# Tuning a nanobody against a PqqD family protein

The target is a PqqD family protein from Bacteria candidate phyla.

Target sequence: MNGNSIFIKKNKLTHRVQENAGMAFDTEKEILYEMNGIASEIFNQIDGKKTVGEIVDYFLSKYIGDKESITKDIYIQLHDFLKFGMIQFKDDFFQ

Starting nanobody, numbered sequentially rather than by an antibody scheme: QVQLQESGGGLVQAGGSLRLSCAASGTSFRILATGWYRQAPGKEREFVAAISRGGILAYADSVKGRFTISRDNAKNTVYLQMNSLKPEDTAVYYCAVLAENEDTGEDRIYWGQGTQVTVSS

Predicted structure:
């Protein structure tokens, strides 16, 4: 993945946010995912329209901190979502 | 190369608790996720729980609320706390580690030797 990558959420995956945490349920695999508030915010930015670069820019404008560290954390989290099958590349979905 | 050291398990009465541990060691690898699968006699191996590099927790619905996965990053060790155990939880539990080779970028799954968990009624 790179700054031009665009992701979509997996079908049949529900997502709920409660205070400082997020939960998702994959109804096909019957797997419950739990994530912290920041991970849940990143997950909510995934809309099939924003690039990874645009998601990073959103968090850089919203949070105070080291730009390199924030960027790295977002890439780690997006990679986690991808490895757990919670998101996929937009192009892979339409192929 | 990644080496896994599993510990925990054993015989416990229904309603009891056990904690499994999985420690990874080696050189030139990055852990992407650690978790457990289990296999009961006559059944296929099934997913139990996992924790990602970034801290996402995944649980099979059948263990939700009873099992908790956690990590000690300083020790490269992941724990599975199993509470309210049932006879249906009887299985061999296999630690699985998804790791990236830092030299080649290749991902591989490493499996532990398995730990017997037996829950008597």
């Amino acid at each position: 993945m790179n700054g031009n990558s665009i992701f979509i959420k997996k079908n049949k995956l529900t997502h709920r946010v409660q205070e400082n945490a997020g939960m998702a349920f994959d109804t096909e695999k019957e797997i419950l995912y739990e994530m912290n508030g920041i991970a849940s915010e990143i997950f909510n930015q995934i809309d099939g329209k924003k690039t990874v670069g645009e998601i990073v820019d959103y968090f850089l404008s919203k949070y105070i901190g080291d730009k390199e560290s924030i960027t790295k954390d977002i890439y780690i989290q997006l990679h986690d979502f991808l490895k757990f099958g919670m998101i996929q590349f937009k192009d892979d979905f339409f192929q | 190369q990644v080496q896994l050291q599993e510990s925990g398990g054993g015989l416990v009465q229904a309603g009891g608790s056990l904690r499994l541990s999985c420690a990874a060691s080696g050189t030139s690898f990055r852990i992407l996720a650690t978790g457990w699968y289990r296999q009961a006699p006559g059944k296929e191996r099934e997913f139990v729980a996992a924790i990602s590099r970034g801290g996402i927790l995944a649980y099979a619905d059948s263990v939700k609320g009873r099992f908790t996965i956690s990590r000690d990053n300083a020790k490269n060790t992941v724990y599975l706390q199993m509470n309210s155990l049932k006879p249906e939880d009887t299985a061999v539990y296999y630690c699985a580690v998804l790791a990236e080779n830092e030299d080649t970028g290749e991902d591989r799954i490493y499996w532990g030797q398995g730990t017997q968990v037996t829950v008597s009624s």

All structures and outcomes here are computed predictions, untested by experiment.

## Trial 1

With S52G + L57H, both in CDR2, the modelled interaction got weaker. The nanobody's S52 had hydrogen-bonded to D80 and rested against F84 on a target helix, but glycine only grazed them. Position 57 kept its backbone hydrogen bond to target E34, so the missing serine hydroxyl was the likelier, though unproven, cause.

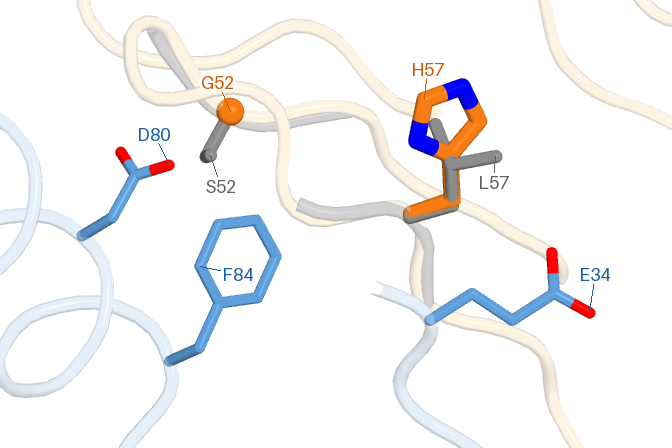
S52G and L57H near target E34, D80 and F84, with old side chains gray, new ones orange and target residues blue. Each close-up shows one of several predicted models, with close polar atoms joined by dashes; the description keeps to bonds found in a majority of the models.

## Trial 2

S52V + I56Y + A58Y brought a large predicted loss, and no reliable binding pose emerged. The nanobody's I56 had nestled among target Y33, Q77, D80, F81, F84 and M86, with A58 against Y33 and F84. Two tyrosines may have overfilled this space, while valine could not supply serine's hydrogen bond.

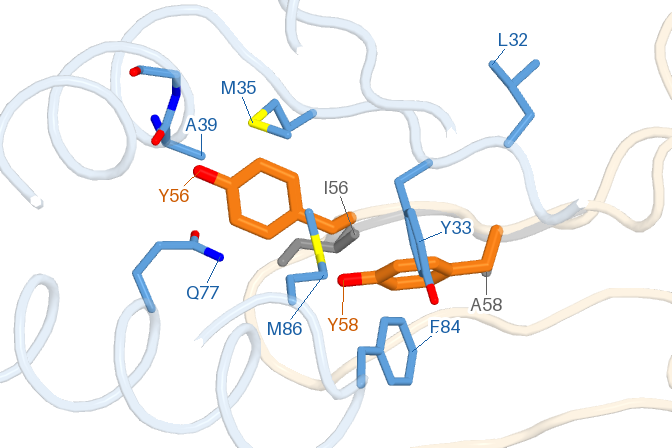
I56Y and A58Y overlaid on the earlier pose, near target Y33, M35, Q77 and F84.

## Trial 3

I56D + Y59F was expected to hurt badly, leaving the docking uncertain. Aspartate brought a negative charge to a largely hydrophobic site beside target D80. That seemed costlier than removing the hydroxyl from the nanobody's Y59, though the two were not separated.

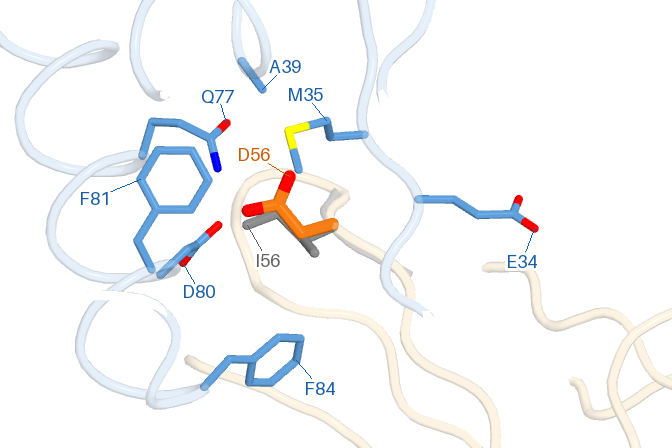
I56D overlaid on the earlier pose, near target M35, D80, F81 and F84.

## Trial 4

Predicted binding was weaker with L32V + L57Y. In CDR1, valine kept leucine's contact with target H79 and added K83, while position 57 retained its backbone bond to E34. These contacts did not explain the loss.

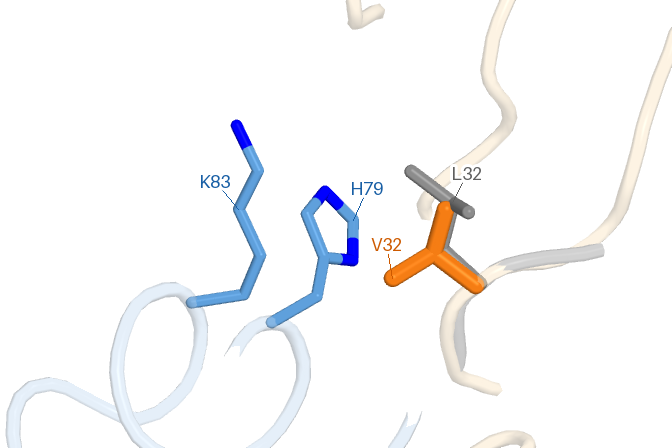
L32V beside target H79 and K83.

## Trial 5

Y59N alone caused a large predicted loss, with no dependable pose. The nanobody's Y59 had lain against target E34 and bonded backbone to backbone with target L32. Small, polar asparagine may have supported this strand pairing less well than a larger, more hydrophobic side chain.

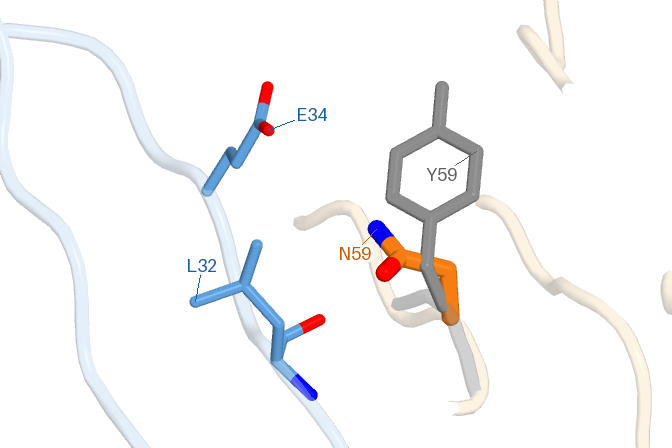
Y59N overlaid on the earlier pose, near target L32 and E34.

## Trial 6

A58L made the modelled interaction much weaker, and the nanobody could not be placed with confidence. Alanine's methyl group had fitted against the rings of target Y33 and F84. There was probably too little room for leucine.

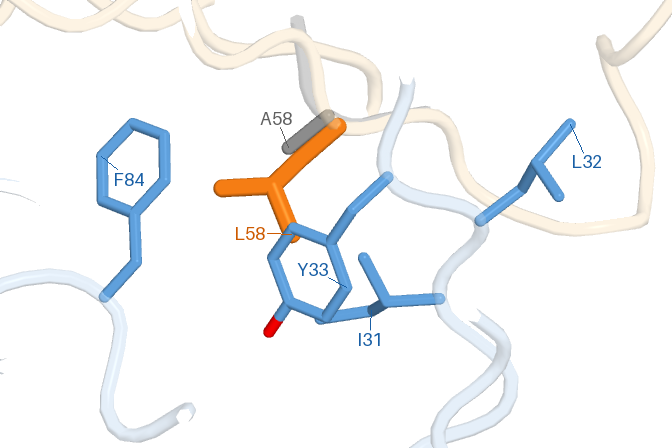
A58L overlaid on the earlier pose, near target Y33 and F84.

## Trial 7

G55L + L57V gave a steep predicted loss and no trustworthy pose. The nanobody's G55 had only brushed target E34 and D80, and L57 had bonded through its backbone. Glycine permits turns that leucine disfavors, so CDR2 may have been distorted, but valine's share was unknown.

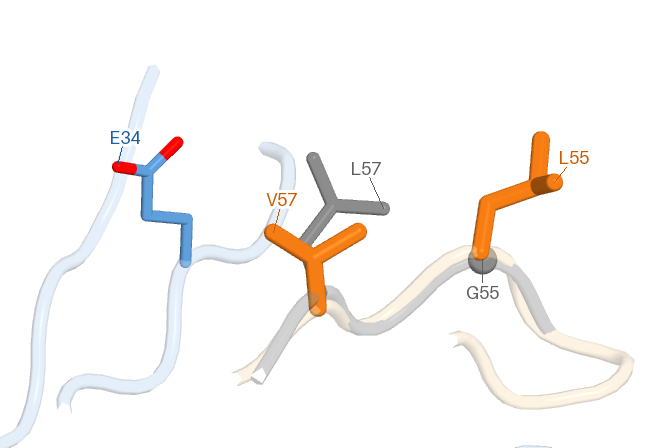
G55L and L57V overlaid on the earlier pose, near target E34.

## Trial 8

With I51T, predicted binding was far weaker and no clear pose remained. The nanobody's I51 had hardly reached target F84, so direct contact explained little. This position usually packs into a nanobody's own core, where polar threonine may have supported CDR2 poorly.

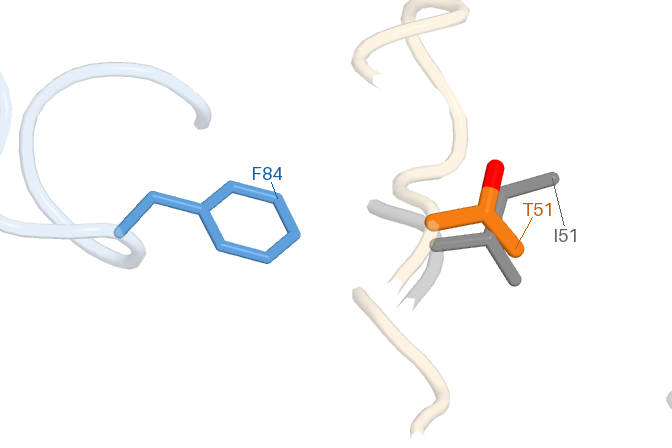
I51T near target F84.

## Trial 9

F29I + D107E produced a predicted gain and became the running best. In CDR3, the longer glutamate kept the salt bridge to target K83, perhaps with easier geometry. Position 29 in CDR1 had no lasting target contact before or after. Elsewhere, the nanobody's A50 gained contact with target F84, while contacts with H79 and Q77 dropped away. Neither change could be credited alone.

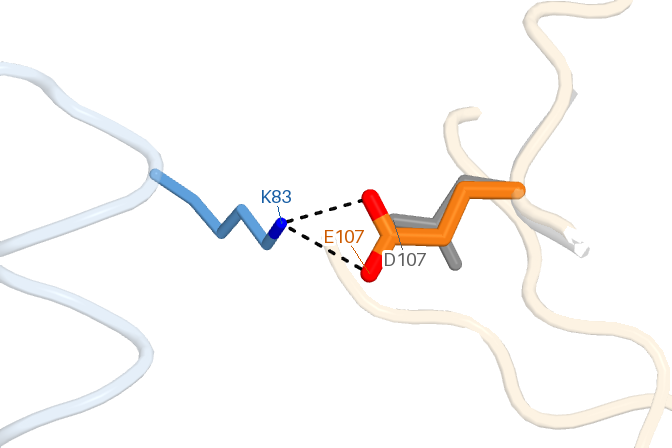
D107E beside target K83.

## Trial 10

R53K was expected to hurt relative to the new running best. The CDR2 arginine had leaned on target I76, despite the nearby positive charge of K72. Lysine only skimmed D80, and the nanobody's G54 lost a backbone bond to target Q77. Arginine's broader side chain may have steadied the loop against the helix.

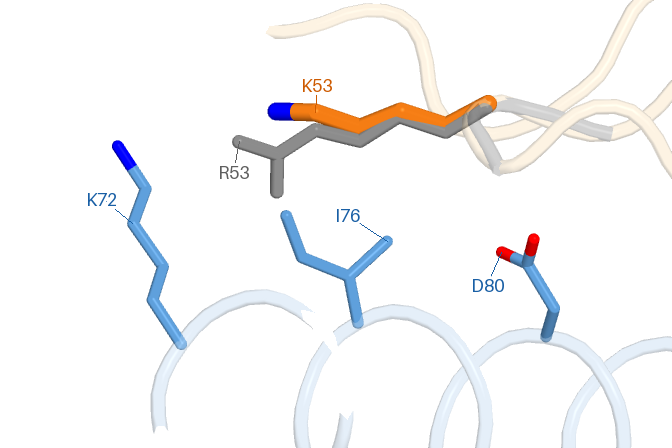
R53K near target K72, I76 and D80.

## Trial 11

The modelled interaction got far weaker with I51T + A58L + Y59G, and no convincing pose was found. The first two had each been damaging alone. Glycine also removed the side chain where the nanobody paired with target L32, probably loosening that strand.

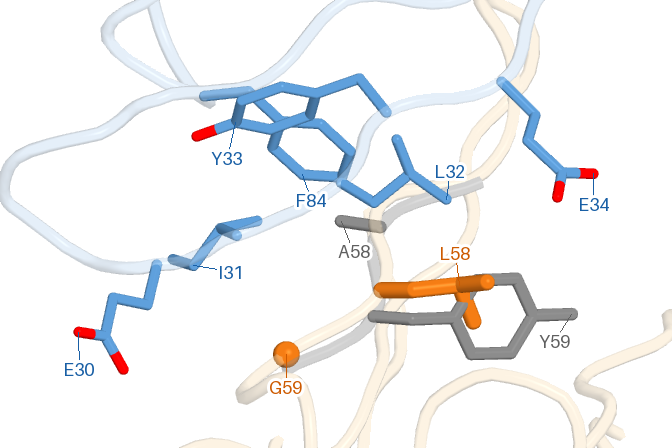
A58L and Y59G overlaid on the earlier pose, near target L32, Y33, E34 and F84.

## Trial 12

R108P strengthened predicted binding and joined the running best. Neither residue made persistent contact with the target, so the effect was presumably indirect. Proline restricts the backbone and may have steadied CDR3 next to the nanobody's salt-bridging E107.

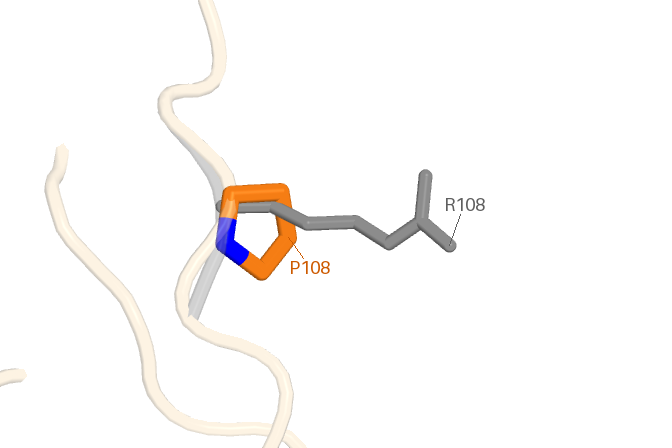
R108P, with no target residue close enough to draw.

## Trial 13

A50F + E107W led to a large predicted loss, without a credible pose. The nanobody's A50 had sat against target F84, where a second ring may not have fitted. Tryptophan also removed the charge that paired with target K83, so either change could have been responsible.

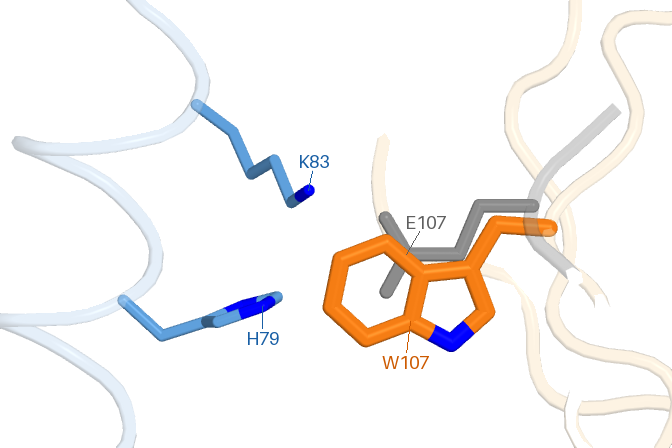
E107W overlaid on the earlier pose, near target H79 and K83.

## Trial 14

The modelled interaction got stronger with A33Q + L57I + Y59I, and all three entered the running best. In CDR1, glutamine touched target F84 as alanine had. Positions 57 and 59 kept their backbone bonds to target E34 and L32, while the side chain at 59 switched its packing from E34 to L32.

Isoleucine favors strands and suits a leucine neighbor, which could explain why it was accepted at 59 when asparagine was not. The individual contributions remained unresolved.

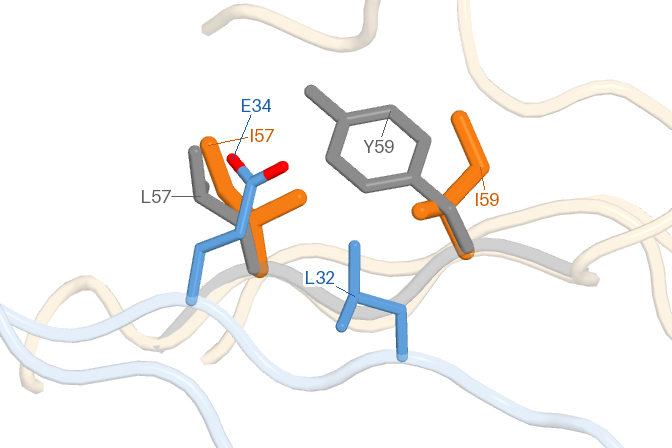
L57I and Y59I beside target L32 and E34.

## Trial 15

G54S left predicted binding essentially unchanged and was not kept. The CDR2 glycine had made backbone hydrogen bonds to target Q77 and D80. Serine bonded to both with its side chain and kept the backbone bond to D80, but the nanobody's L32 lost touch with target H79. The gains and losses may have cancelled.

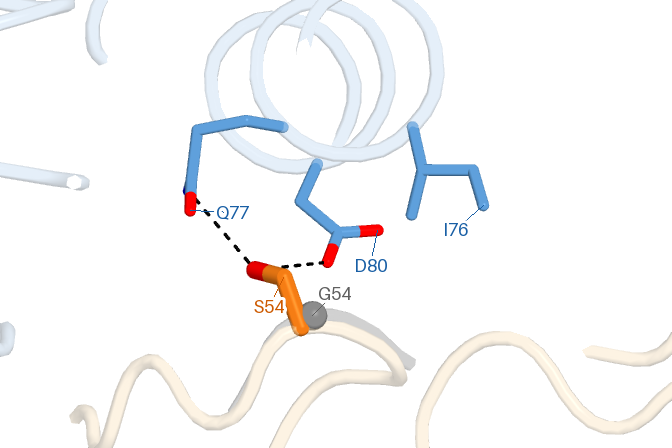
G54S near target I76, Q77 and D80.

## Trial 16

I56M came out as a predicted loss. Methionine kept target F81 and F84 and reached M35 and M86, but gave up Y33, Q77 and D80. The nanobody's hydrogen bonds from G54 to Q77 and from E107 to H79 also disappeared. The long, flexible chain probably filled the site less snugly than branched isoleucine.

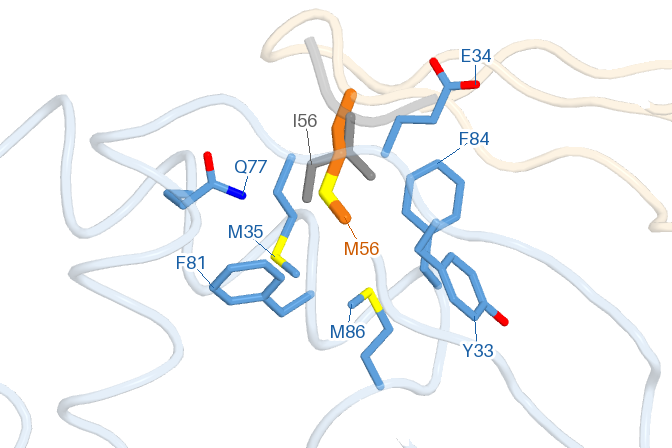
I56M among target Y33, M35, Q77, F81, F84 and M86.

## Trial 17

Predicted binding weakened with G54D. Aspartate retained the backbone bond to target D80 but lost the one to Q77, and it placed a negative charge beside D80. Since neutral serine had been tolerated, repulsion was the likely cause.

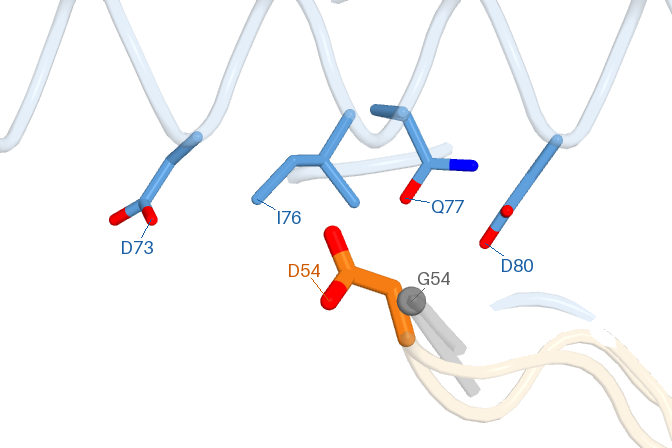
G54D near target D73, I76, Q77 and D80.

## Trial 18

S52Y + I57R + A58F was expected to hurt severely and yielded no reliable pose. Rings replaced two small nanobody residues that had both touched target F84, probably crowding it and disrupting serine's bond to D80. Any effect of arginine at 57, a position that had bonded to target E34 through its backbone, could not be separated out.

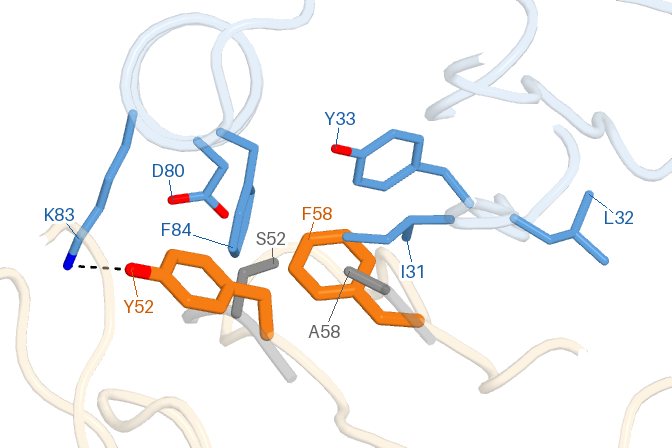
S52Y and A58F near target Y33, D80, K83 and F84.

## The overall best design

The best design came from trial 14 and carried F29I + A33Q + L57I + Y59I + D107E + R108P. Its predicted binding was far stronger than the starting nanobody's, with a confidently modelled interface.

Final sequence: QVQLQESGGGLVQAGGSLRLSCAASGTSIRILQTGWYRQAPGKEREFVAAISRGGIIAIADSVKGRFTISRDNAKNTVYLQMNSLKPEDTAVYYCAVLAENEDTGEEPIYWGQGTQVTVSS

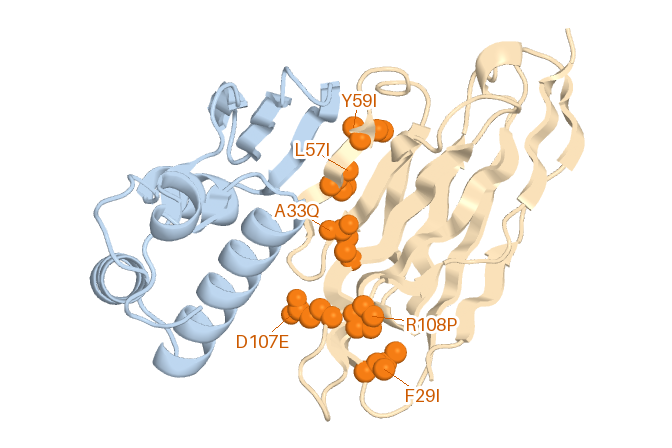
The final complex, with the target pale blue, the nanobody pale orange and the changed side chains as orange spheres.

## What this target wants

The predictions favor a binder whose CDR2 pairs with the target's L32–E34 strand and fits closely against the helix bearing D80 and F84. Isoleucine at binder position 56 suits the hydrophobic site between them, with small residues nearby: alanine at 50 and 58, and serine at 52 to bond with D80. Positions 57 and 59 supply the backbone pairing, and the best design had isoleucine at both.

Around this center, the models favor keeping the binder's I51 and R53, with glycine or serine at 54 and probably glycine at 55. In CDR3, they favor an acidic residue at 107 facing target K83, followed by proline.

The predictions argue against bulk at 58, and probably at 50 and 52, against negative charge near target D80, and against small polar replacements at 51 or 59.